Mutating an antibody Fv against a protein adenylyltransferase

A lysine on a loop marked the edge of the binding site on the target, a protein adenylyltransferase, next to a leucine-rich helical surface. All structures and binding outcomes here were predicted by computation, and none was measured.

Target sequence: MELEEIINILKQVNNEVKQRYKAKVKGIFGSYVRGEEHAGSDIDVLVEFEKGANLLHFVGLSLFLEEKIGIKVDVVPFDTIRKEIKEQVFKEAVYL

Starting Fv: VH: QITLKESGPTLVKPTQTLTLTCTVSGFSLTRNAVHWIRQPPGKALEWLGVIVNEGIKAYNAAFMSRLTITKDNSKNQVVLTMNNMDPVDTATYYCARDDYLLIAIDYWGQGTLVTVSS VL: DIQMTQSPSSLSASVGDRVTITCKASQDIEGDVAWYQQKPGKAPKLLIYDASTRFTGVPDRFSGSGYGTDFTFTISSLQPEDIATYFCQQSYEGEQTFGQGTKLEIK

The two are predicted to dock like this:
């Protein structure tokens, strides 16, 4: 599946993501964006969670996105990115 | 058909450890969470905790020092262990499914009454 | 921790009546409320989640509304099979708290 297809799927589901998972998909980053992915690589997805979200929203969103994309999804909350890599992640990310 | 069934001892002595097993059917434990909830006779439901997977679980703070929830996806089983039982822990114990697509506790087991007395 | 105060604690009504039960949360919990029906000796059944969404197979006479702290559950036309205890439940930020229940009887 091409990167452009993944981005289009994420755009299409973002309203449902907001309503069901108290979240907004901001973009993707990591090996899939850099073209360094291998078999079994997760897609790294930047997500902003609303106040009131819980661990079920987090895990449920990961499984929901995996179902839509067909590839394992690593949901990364926007505000949890380690300081040491934050600038690099935001610079390389493909935003919706 | 989605089912959950609680099994284990119905009588426990004070200070003993309670172990209850929730056996599920009609859904996958890899795509659903399981809660444990109890109801003391004549009282409100009390949430005990939830397991999503072995690395992702949460417990009610009032019980977390005595409580362990584990699961075995291959056996379709979720296990509640509660240490140091006391007569006030007498209740009907339920396991219940949390559907990730709804984010709601939608199906409950029939419950099992556990009496804690000498 | 978040408390859910449910009222009334018991209620008697006639077949065909409109029944209203309320829950008040001790803090803003957005729309994170569910409503359950429990018949004597049986497990709870989910009726409403996300404050207002009916669960699959739940008759149209059951409805819910509210946002923030004040939530209402309504049976538009009471049926004989609706004899039960009804509970609200909050799940804001993952904590689960249940109301004390409303025992509903038919006159």
């Amino acid at each position: 599946m091409e990167l452009e297809e993944i981005i289009n799927i994420l755009k299409q589901v973002n309203n449902e993501v907001k309503q069901r998972y108290k979240a907004k998909v901001k973009g993707i980053f990591g090996s899939y964006v850099r073209g360094e992915e291998h078999a079994g690589s997760d897609i790294d997805v930047l997500v902003e969670f609303e106040k009131g979200a819980n661990l079920l929203h987090f895990v449920g969103l990961s499984l929901f996105l995996e179902e839509k994309i067909g590839i394992k999804v690593d949901v990364v909350p926007f505000d949890t990115i380690r300081k040491e890599i934050k600038e690099q992640v935001f610079k390389e990310a493909v935003y919706l | 058909q989605i089912t959950l069934k609680e099994s284990g001892p119905t009588l426990v002595k004070p200070t003993q450890t309670l172990t209850l097993t929730c056996t599920v059917s009609g859904f996958s434990l890899t795509r659903n969470a399981v809660h444990w909830i109890r109801q003391p006779p004549g009282k409100a439901l009390e949430w005990l905790g939830v397991i999503v997977n072995e690395g992702i679980k949460a417990y009610n703070a009032a019980f977390m020092s005595r409580l362990t929830i584990t699961k075995d996806n291959s056996k379709n089983q979720v296990v509640l262990t509660m240490n140091n039982m006391d007569p006030v822990d007498t209740a009907t114990y339920y396991c219940a499914r949390d559907d990730y697509l709804l984010i709601a506790i939608d199906y409950w087991g029939q419950g099992t009454l556990v009496t804690v007395s000498s | 921790d978040i408390q859910m105060t449910q009222s009334p604690s018991s209620l008697s009504a006639s077949v065909g009546d409109r029944v209203t039960i309320t829950c008040k949360a001790s803090q803003d919990i957005e729309g994170d409320v569910a409503w359950y029906q429990q018949k004597p000796g049986k497990a709870p059944k989910l009726l409403i989640y996300d404050a207002s969404t009916r669960f699959t197979g739940v008759p149209d006479r059951f409805s819910g509304s509210g946002y923030g702290t004040d939530f209402t559950f309504t049976i538009s036309s009471l049926q004989p099979e609706d004899i039960a205890t009804y509970f609200c439940q909050q799940s804001y930020e993952g904590e689960q708290t249940f109301g004390q229940g409303t025992k509903l009887e038919i006159k």

With each chain numbered sequentially, that lysine was target K22, and it formed salt bridges with light E30 and D32. The heavy chain lay against target R20, Y21 and the helix from L55 to L63. Each mutant was compared with the parent sequence, the best design up to that point.

The first mutant was heavy I103N/light Y92S. Heavy I103, in CDR-H3, sat against target Y21, L56 and H57, and light Y92, in CDR-L3, against target G52. The mutant was predicted to be much the weaker binder and could not be placed reliably. Both mutations removed nonpolar surface, a plausible cause, though their effects were not separable.

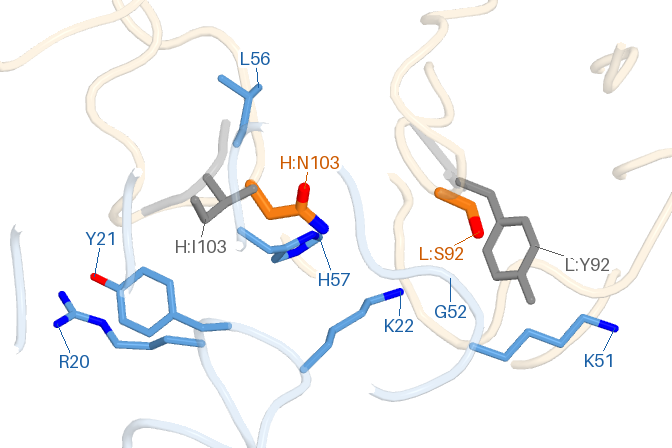
Heavy I103N/light Y92S overlaid on the parent pose, with old side chains gray, new ones orange and target residues, including Y21, G52, L56 and H57, blue. These views use one predicted model apiece and draw its polar contacts as dashes; the discussion ignores those that don't recur across predictions.

Light E30F/D32V replaced the CDR-L1 acids paired with target K22. The predicted binding outlook was strongly negative. No dependable pose emerged, but these hydrophobic side chains could not have kept the salt bridges, which may explain the loss.

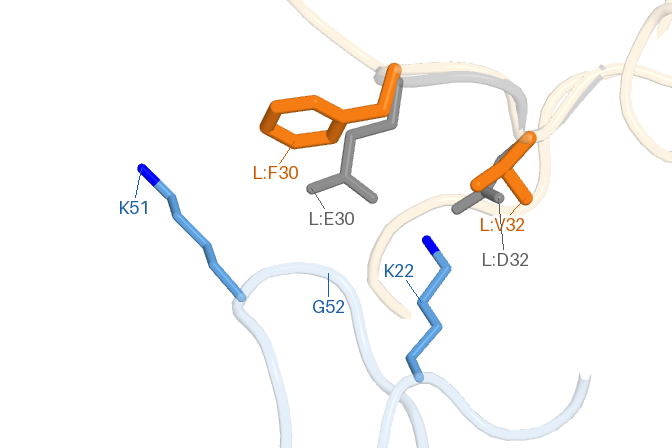
Light E30F/D32V overlaid on the parent pose near target K22, K51 and G52.

Light D32G/Y92D changed one partner of target K22 and the ring resting on target G52. Relative to the parent sequence, it was predicted to bind far worse. Its placement was uncertain, but an acid in CDR-L3 apparently could not make up for the original acid and ring.

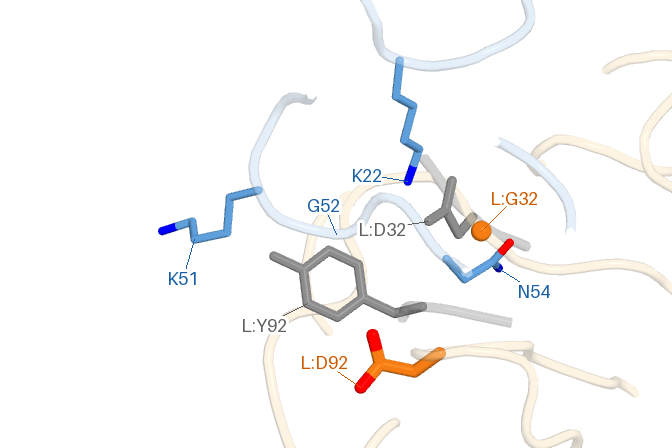
Light D32G/Y92D with target K22, K51, G52 and N54.

Heavy I103L/light S91N altered the isoleucine against target Y21, L56 and H57 and a CDR-L3 serine that grazed target N54. In the model, the pair seemed to disfavor complex formation. The leucine kept the same neighbors and the asparagine gained a backbone hydrogen bond to target N54, so the contacts did not explain the decline.

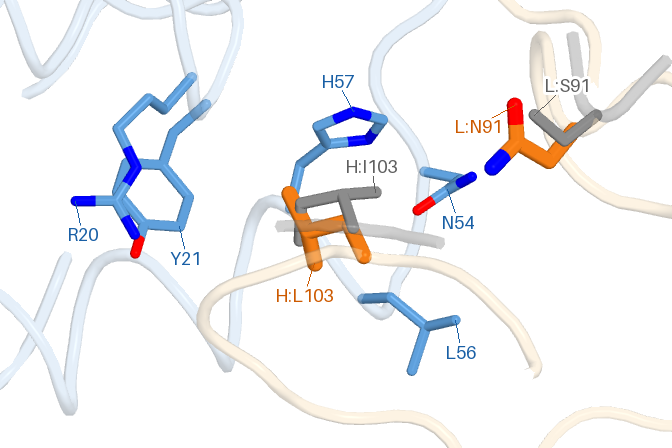
Heavy I103L/light S91N with target Y21, N54, L56 and H57.

Heavy A33R/A58G changed alanines in CDR-H1 and CDR-H2 that only brushed target L56 and L55, respectively. Predicted affinity declined sharply, and the pose was unresolved. Arginine may have crowded a nonpolar spot, or glycine may have loosened the backbone.

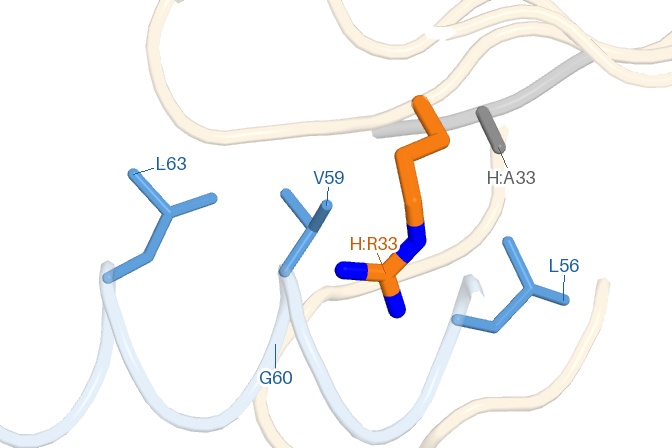
Heavy A33R with target L56, V59, G60 and L63.

Heavy Y100Q replaced a CDR-H3 tyrosine that covered target V59, G60 and L63 and made a backbone hydrogen bond to target Y21. Afterward, computed affinity was about the same, and the parent sequence stayed. Glutamine still met target V59 and L63, heavy L101 picked up target Y21 and L63, and heavy R31 formed a salt bridge with target E66, perhaps offsetting the lost ring.

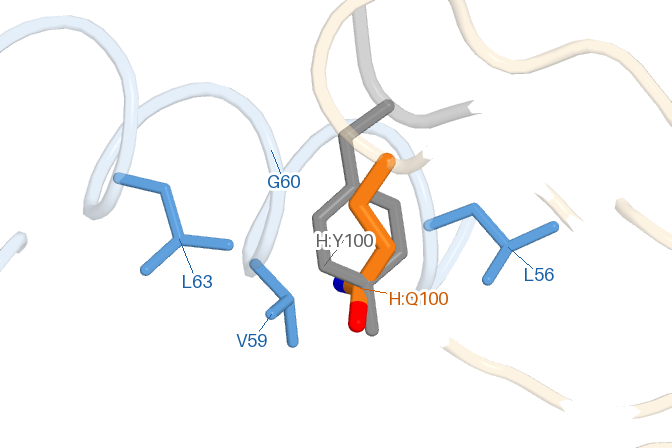
Heavy Y100Q with target L56, V59, G60 and L63.

Heavy R31Y/light Y92S exchanged a CDR-H1 arginine at the fringe of target L63 and the tyrosine on target G52. This mutant was modeled as a far weaker binder, with no trustworthy pose. Every mutant lacking light Y92 fared badly, suggesting that its ring mattered, although each carried another mutation.

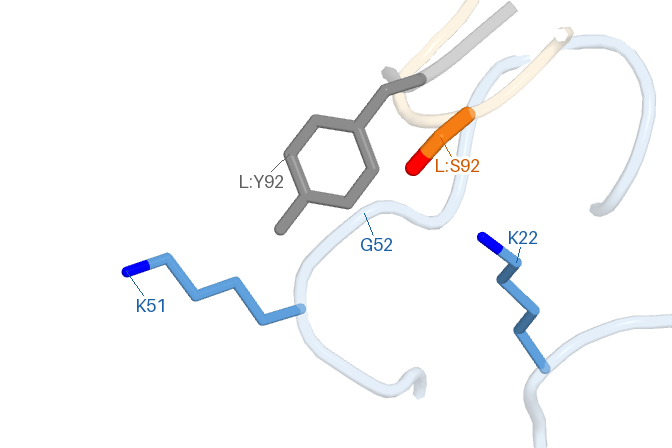
Light Y92S with target K22, K51 and G52.

Heavy V52Y/light S91T enlarged a CDR-H2 valine nestled against target L56 and V59, along with the serine near target N54. The computed outlook for binding was very poor. With no reliable structure, one could only infer that tyrosine was too bulky for the helix face or that branched threonine disturbed CDR-L3.

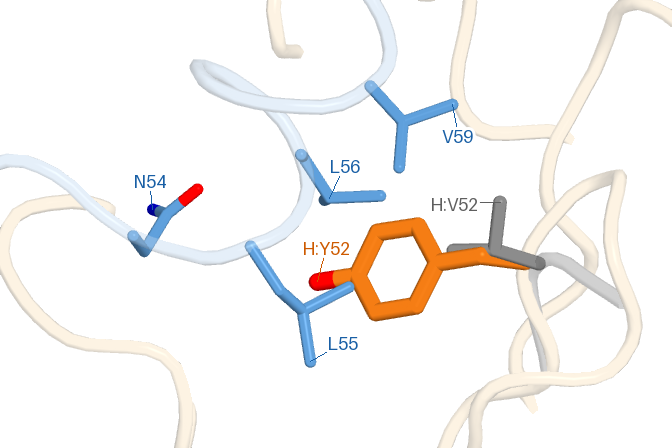
Heavy V52Y overlaid on the parent pose near target N54, L55, L56 and V59.

Heavy K57E/Y100F reversed a CDR-H2 charge that scarcely reached target L55 and removed the hydroxyl from the ring over target V59, G60 and L63. It was expected to bind about as well as the parent sequence and was not kept. The glutamate stayed peripheral, while phenylalanine retained the packing, added target L56 and lost the backbone bond to target Y21. The hydroxyl appeared dispensable.

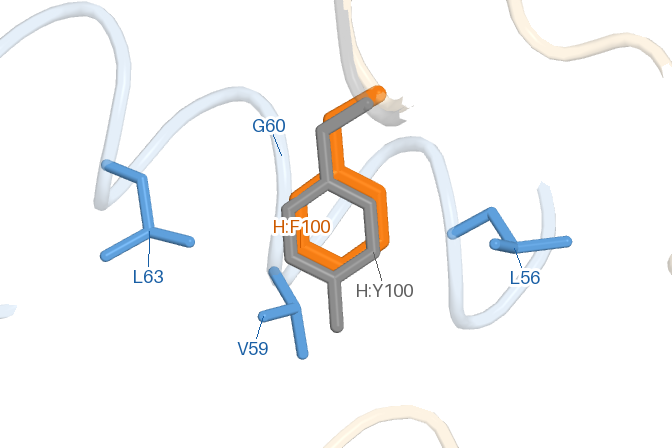
Heavy Y100F with target L56, V59, G60 and L63.

Heavy I56R replaced a CDR-H2 isoleucine that leaned on target L55. In the model, it strongly favored complex formation, and the mutant became the parent sequence. Arginine kept target L55 and reached F58, probably because its long chain and flat guanidinium group suit an exposed aromatic ring. Elsewhere, heavy R31 gained a salt bridge to target E66 and light S91 a backbone hydrogen bond to target N54, which may also have helped.

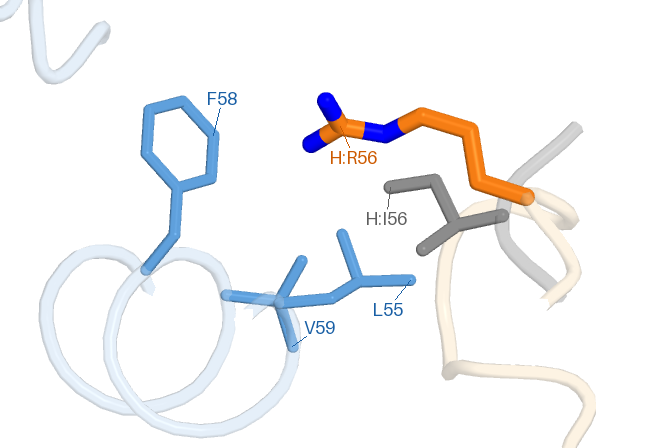
Heavy I56R with target L55, F58 and V59.

Heavy L101W/light D32Y changed a CDR-H3 leucine with a backbone hydrogen bond to target R20 and an aspartate paired with target K22. Predicted affinity fell steeply. Tryptophan added packing against target R20, F64 and E67, and tyrosine lay against K22, but that lysine lost its salt bridges to the light chain. The recently gained bonds to target E66 and N54 also disappeared. Extra packing seemingly could not replace these polar pairings.

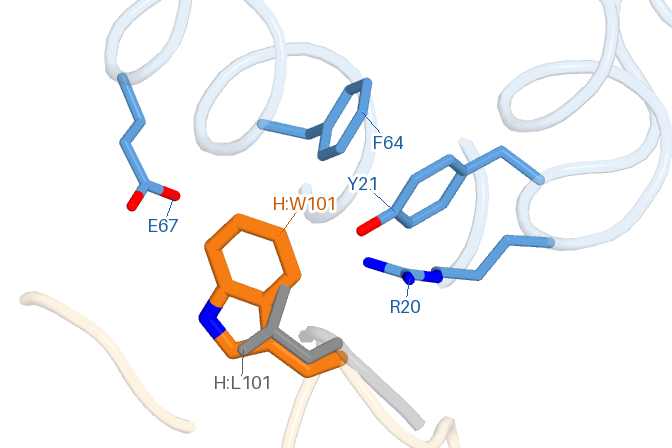
Heavy L101W with target R20, Y21, F64 and E67.

Heavy I103M put a flexible, unbranched side chain where isoleucine met target Y21, L56 and H57. After this mutation, computed affinity was lower. Methionine kept those contacts and added target R20, while light S91 lost its bond to target N54. That distant loss may have contributed, since the local contacts offered no explanation.

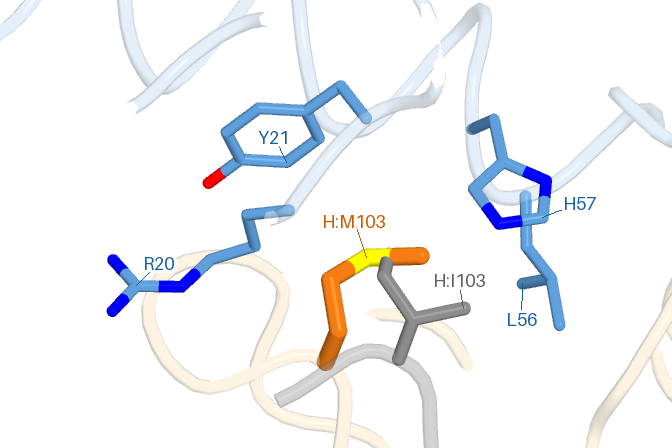
Heavy I103M with target R20, Y21, L56 and H57.

Heavy N53S/L101R changed a CDR-H2 asparagine lying on target V59 and L63 and the leucine bonded through the backbone to target R20. The mutant was predicted to be the stronger binder, and both mutations were carried forward. Serine largely withdrew from the helix, while arginine kept the backbone bond and formed a salt bridge with target E67. That charge pair was a plausible reason, though neither mutation was tested alone.

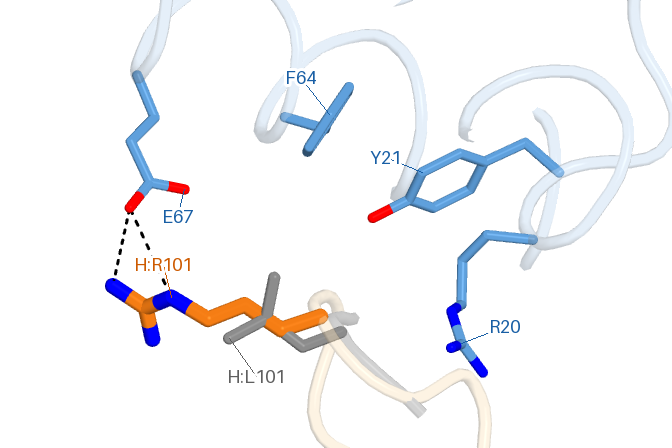
Heavy L101R with target R20, Y21, F64 and E67.

Heavy I103L/light Q96G altered the isoleucine on target Y21, L56 and H57 and a CDR-L3 glutamine that skimmed target L56. The predicted outlook was roughly neutral, leaving the parent sequence in place. Leucine touched target R20 and H57, and glycine made no lasting contact. Heavy Y100 shifted from target F64 and E67 onto L56, V59 and G60, possibly compensating for lost packing.

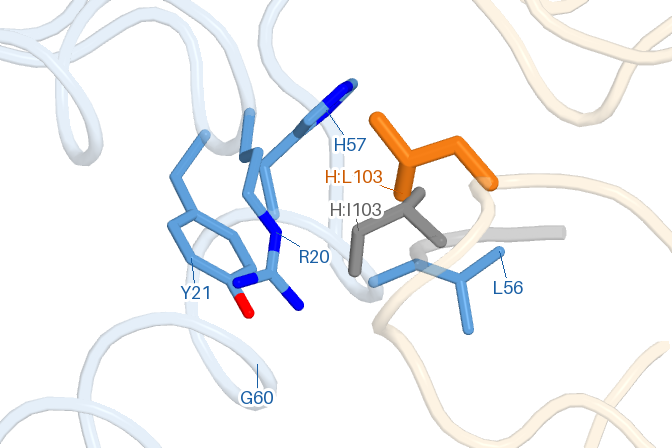
Heavy I103L with target R20, Y21, L56 and H57.

Heavy I103M/light G94D changed that same isoleucine and a CDR-L3 glycine in faint contact with target N54. It was predicted to bind better than the parent sequence and was kept. Methionine held target Y21, L56 and H57, heavy Y100 again settled on target L56, V59 and G60, and the aspartate hydrogen-bonded to the backbone of target L55. Aspartate suits the free amide groups at the start of a helix. Since heavy I103M alone had ranked worse, light G94D was a plausible source of the gain, but the parent sequence had changed in between.

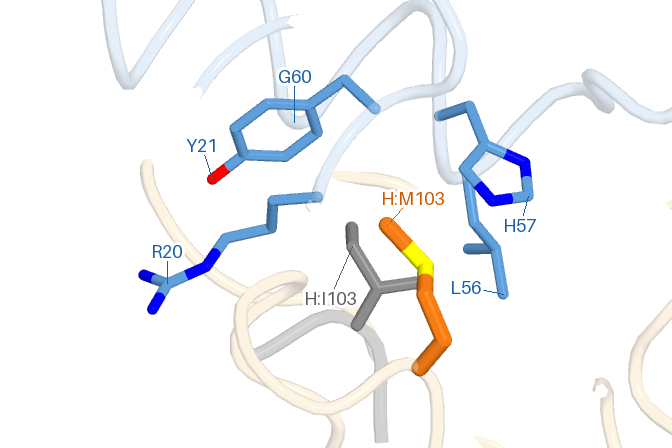
Heavy I103M with target Y21, L56, H57 and G60.

The best design overall carried heavy N53S/I56R/L101R/I103M and light G94D. It had a confidently modeled interface and was predicted to bind far better than the start.

Final Fv: VH: QITLKESGPTLVKPTQTLTLTCTVSGFSLTRNAVHWIRQPPGKALEWLGVIVSEGRKAYNAAFMSRLTITKDNSKNQVVLTMNNMDPVDTATYYCARDDYRLMAIDYWGQGTLVTVSS VL: DIQMTQSPSSLSASVGDRVTITCKASQDIEGDVAWYQQKPGKAPKLLIYDASTRFTGVPDRFSGSGYGTDFTFTISSLQPEDIATYFCQQSYEDEQTFGQGTKLEIK

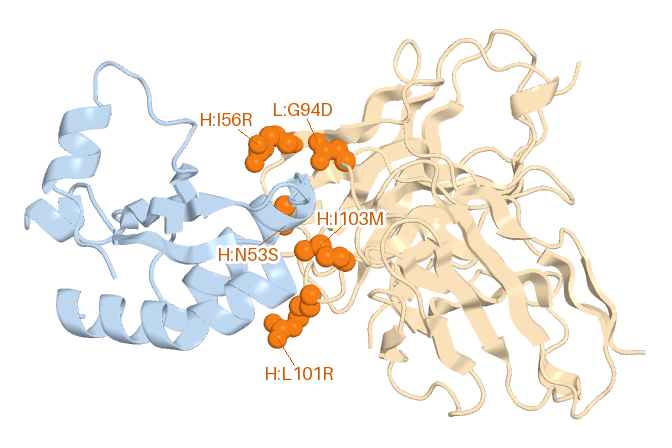
The final complex, with the target pale blue, the binder pale orange and side chains that differ from the start as orange spheres.

Overall, the predictions favored a nonpolar center ringed by polar pairings. In the center, they favored compact heavy V52 against target L55 and V59, and a hydrophobic residue at heavy 103 against target Y21, L56 and H57, with the best choice depending on accompanying mutations. Heavy 100 tolerated tyrosine, phenylalanine or glutamine. The clearest single gain came from arginine at heavy 56, reaching target F58.

At the rim, the predictions favored acids at light 30 and 32 for target K22, arginines at heavy 31 and 101 for target E66 and E67, tyrosine at light 92 on target G52, and aspartate at light 94 for the backbone of target L55. On the evidence of paired mutations, they disfavored removing the lysine's acidic partners, shrinking light Y92, placing asparagine at heavy 103, and adding bulk at heavy 33 or 52.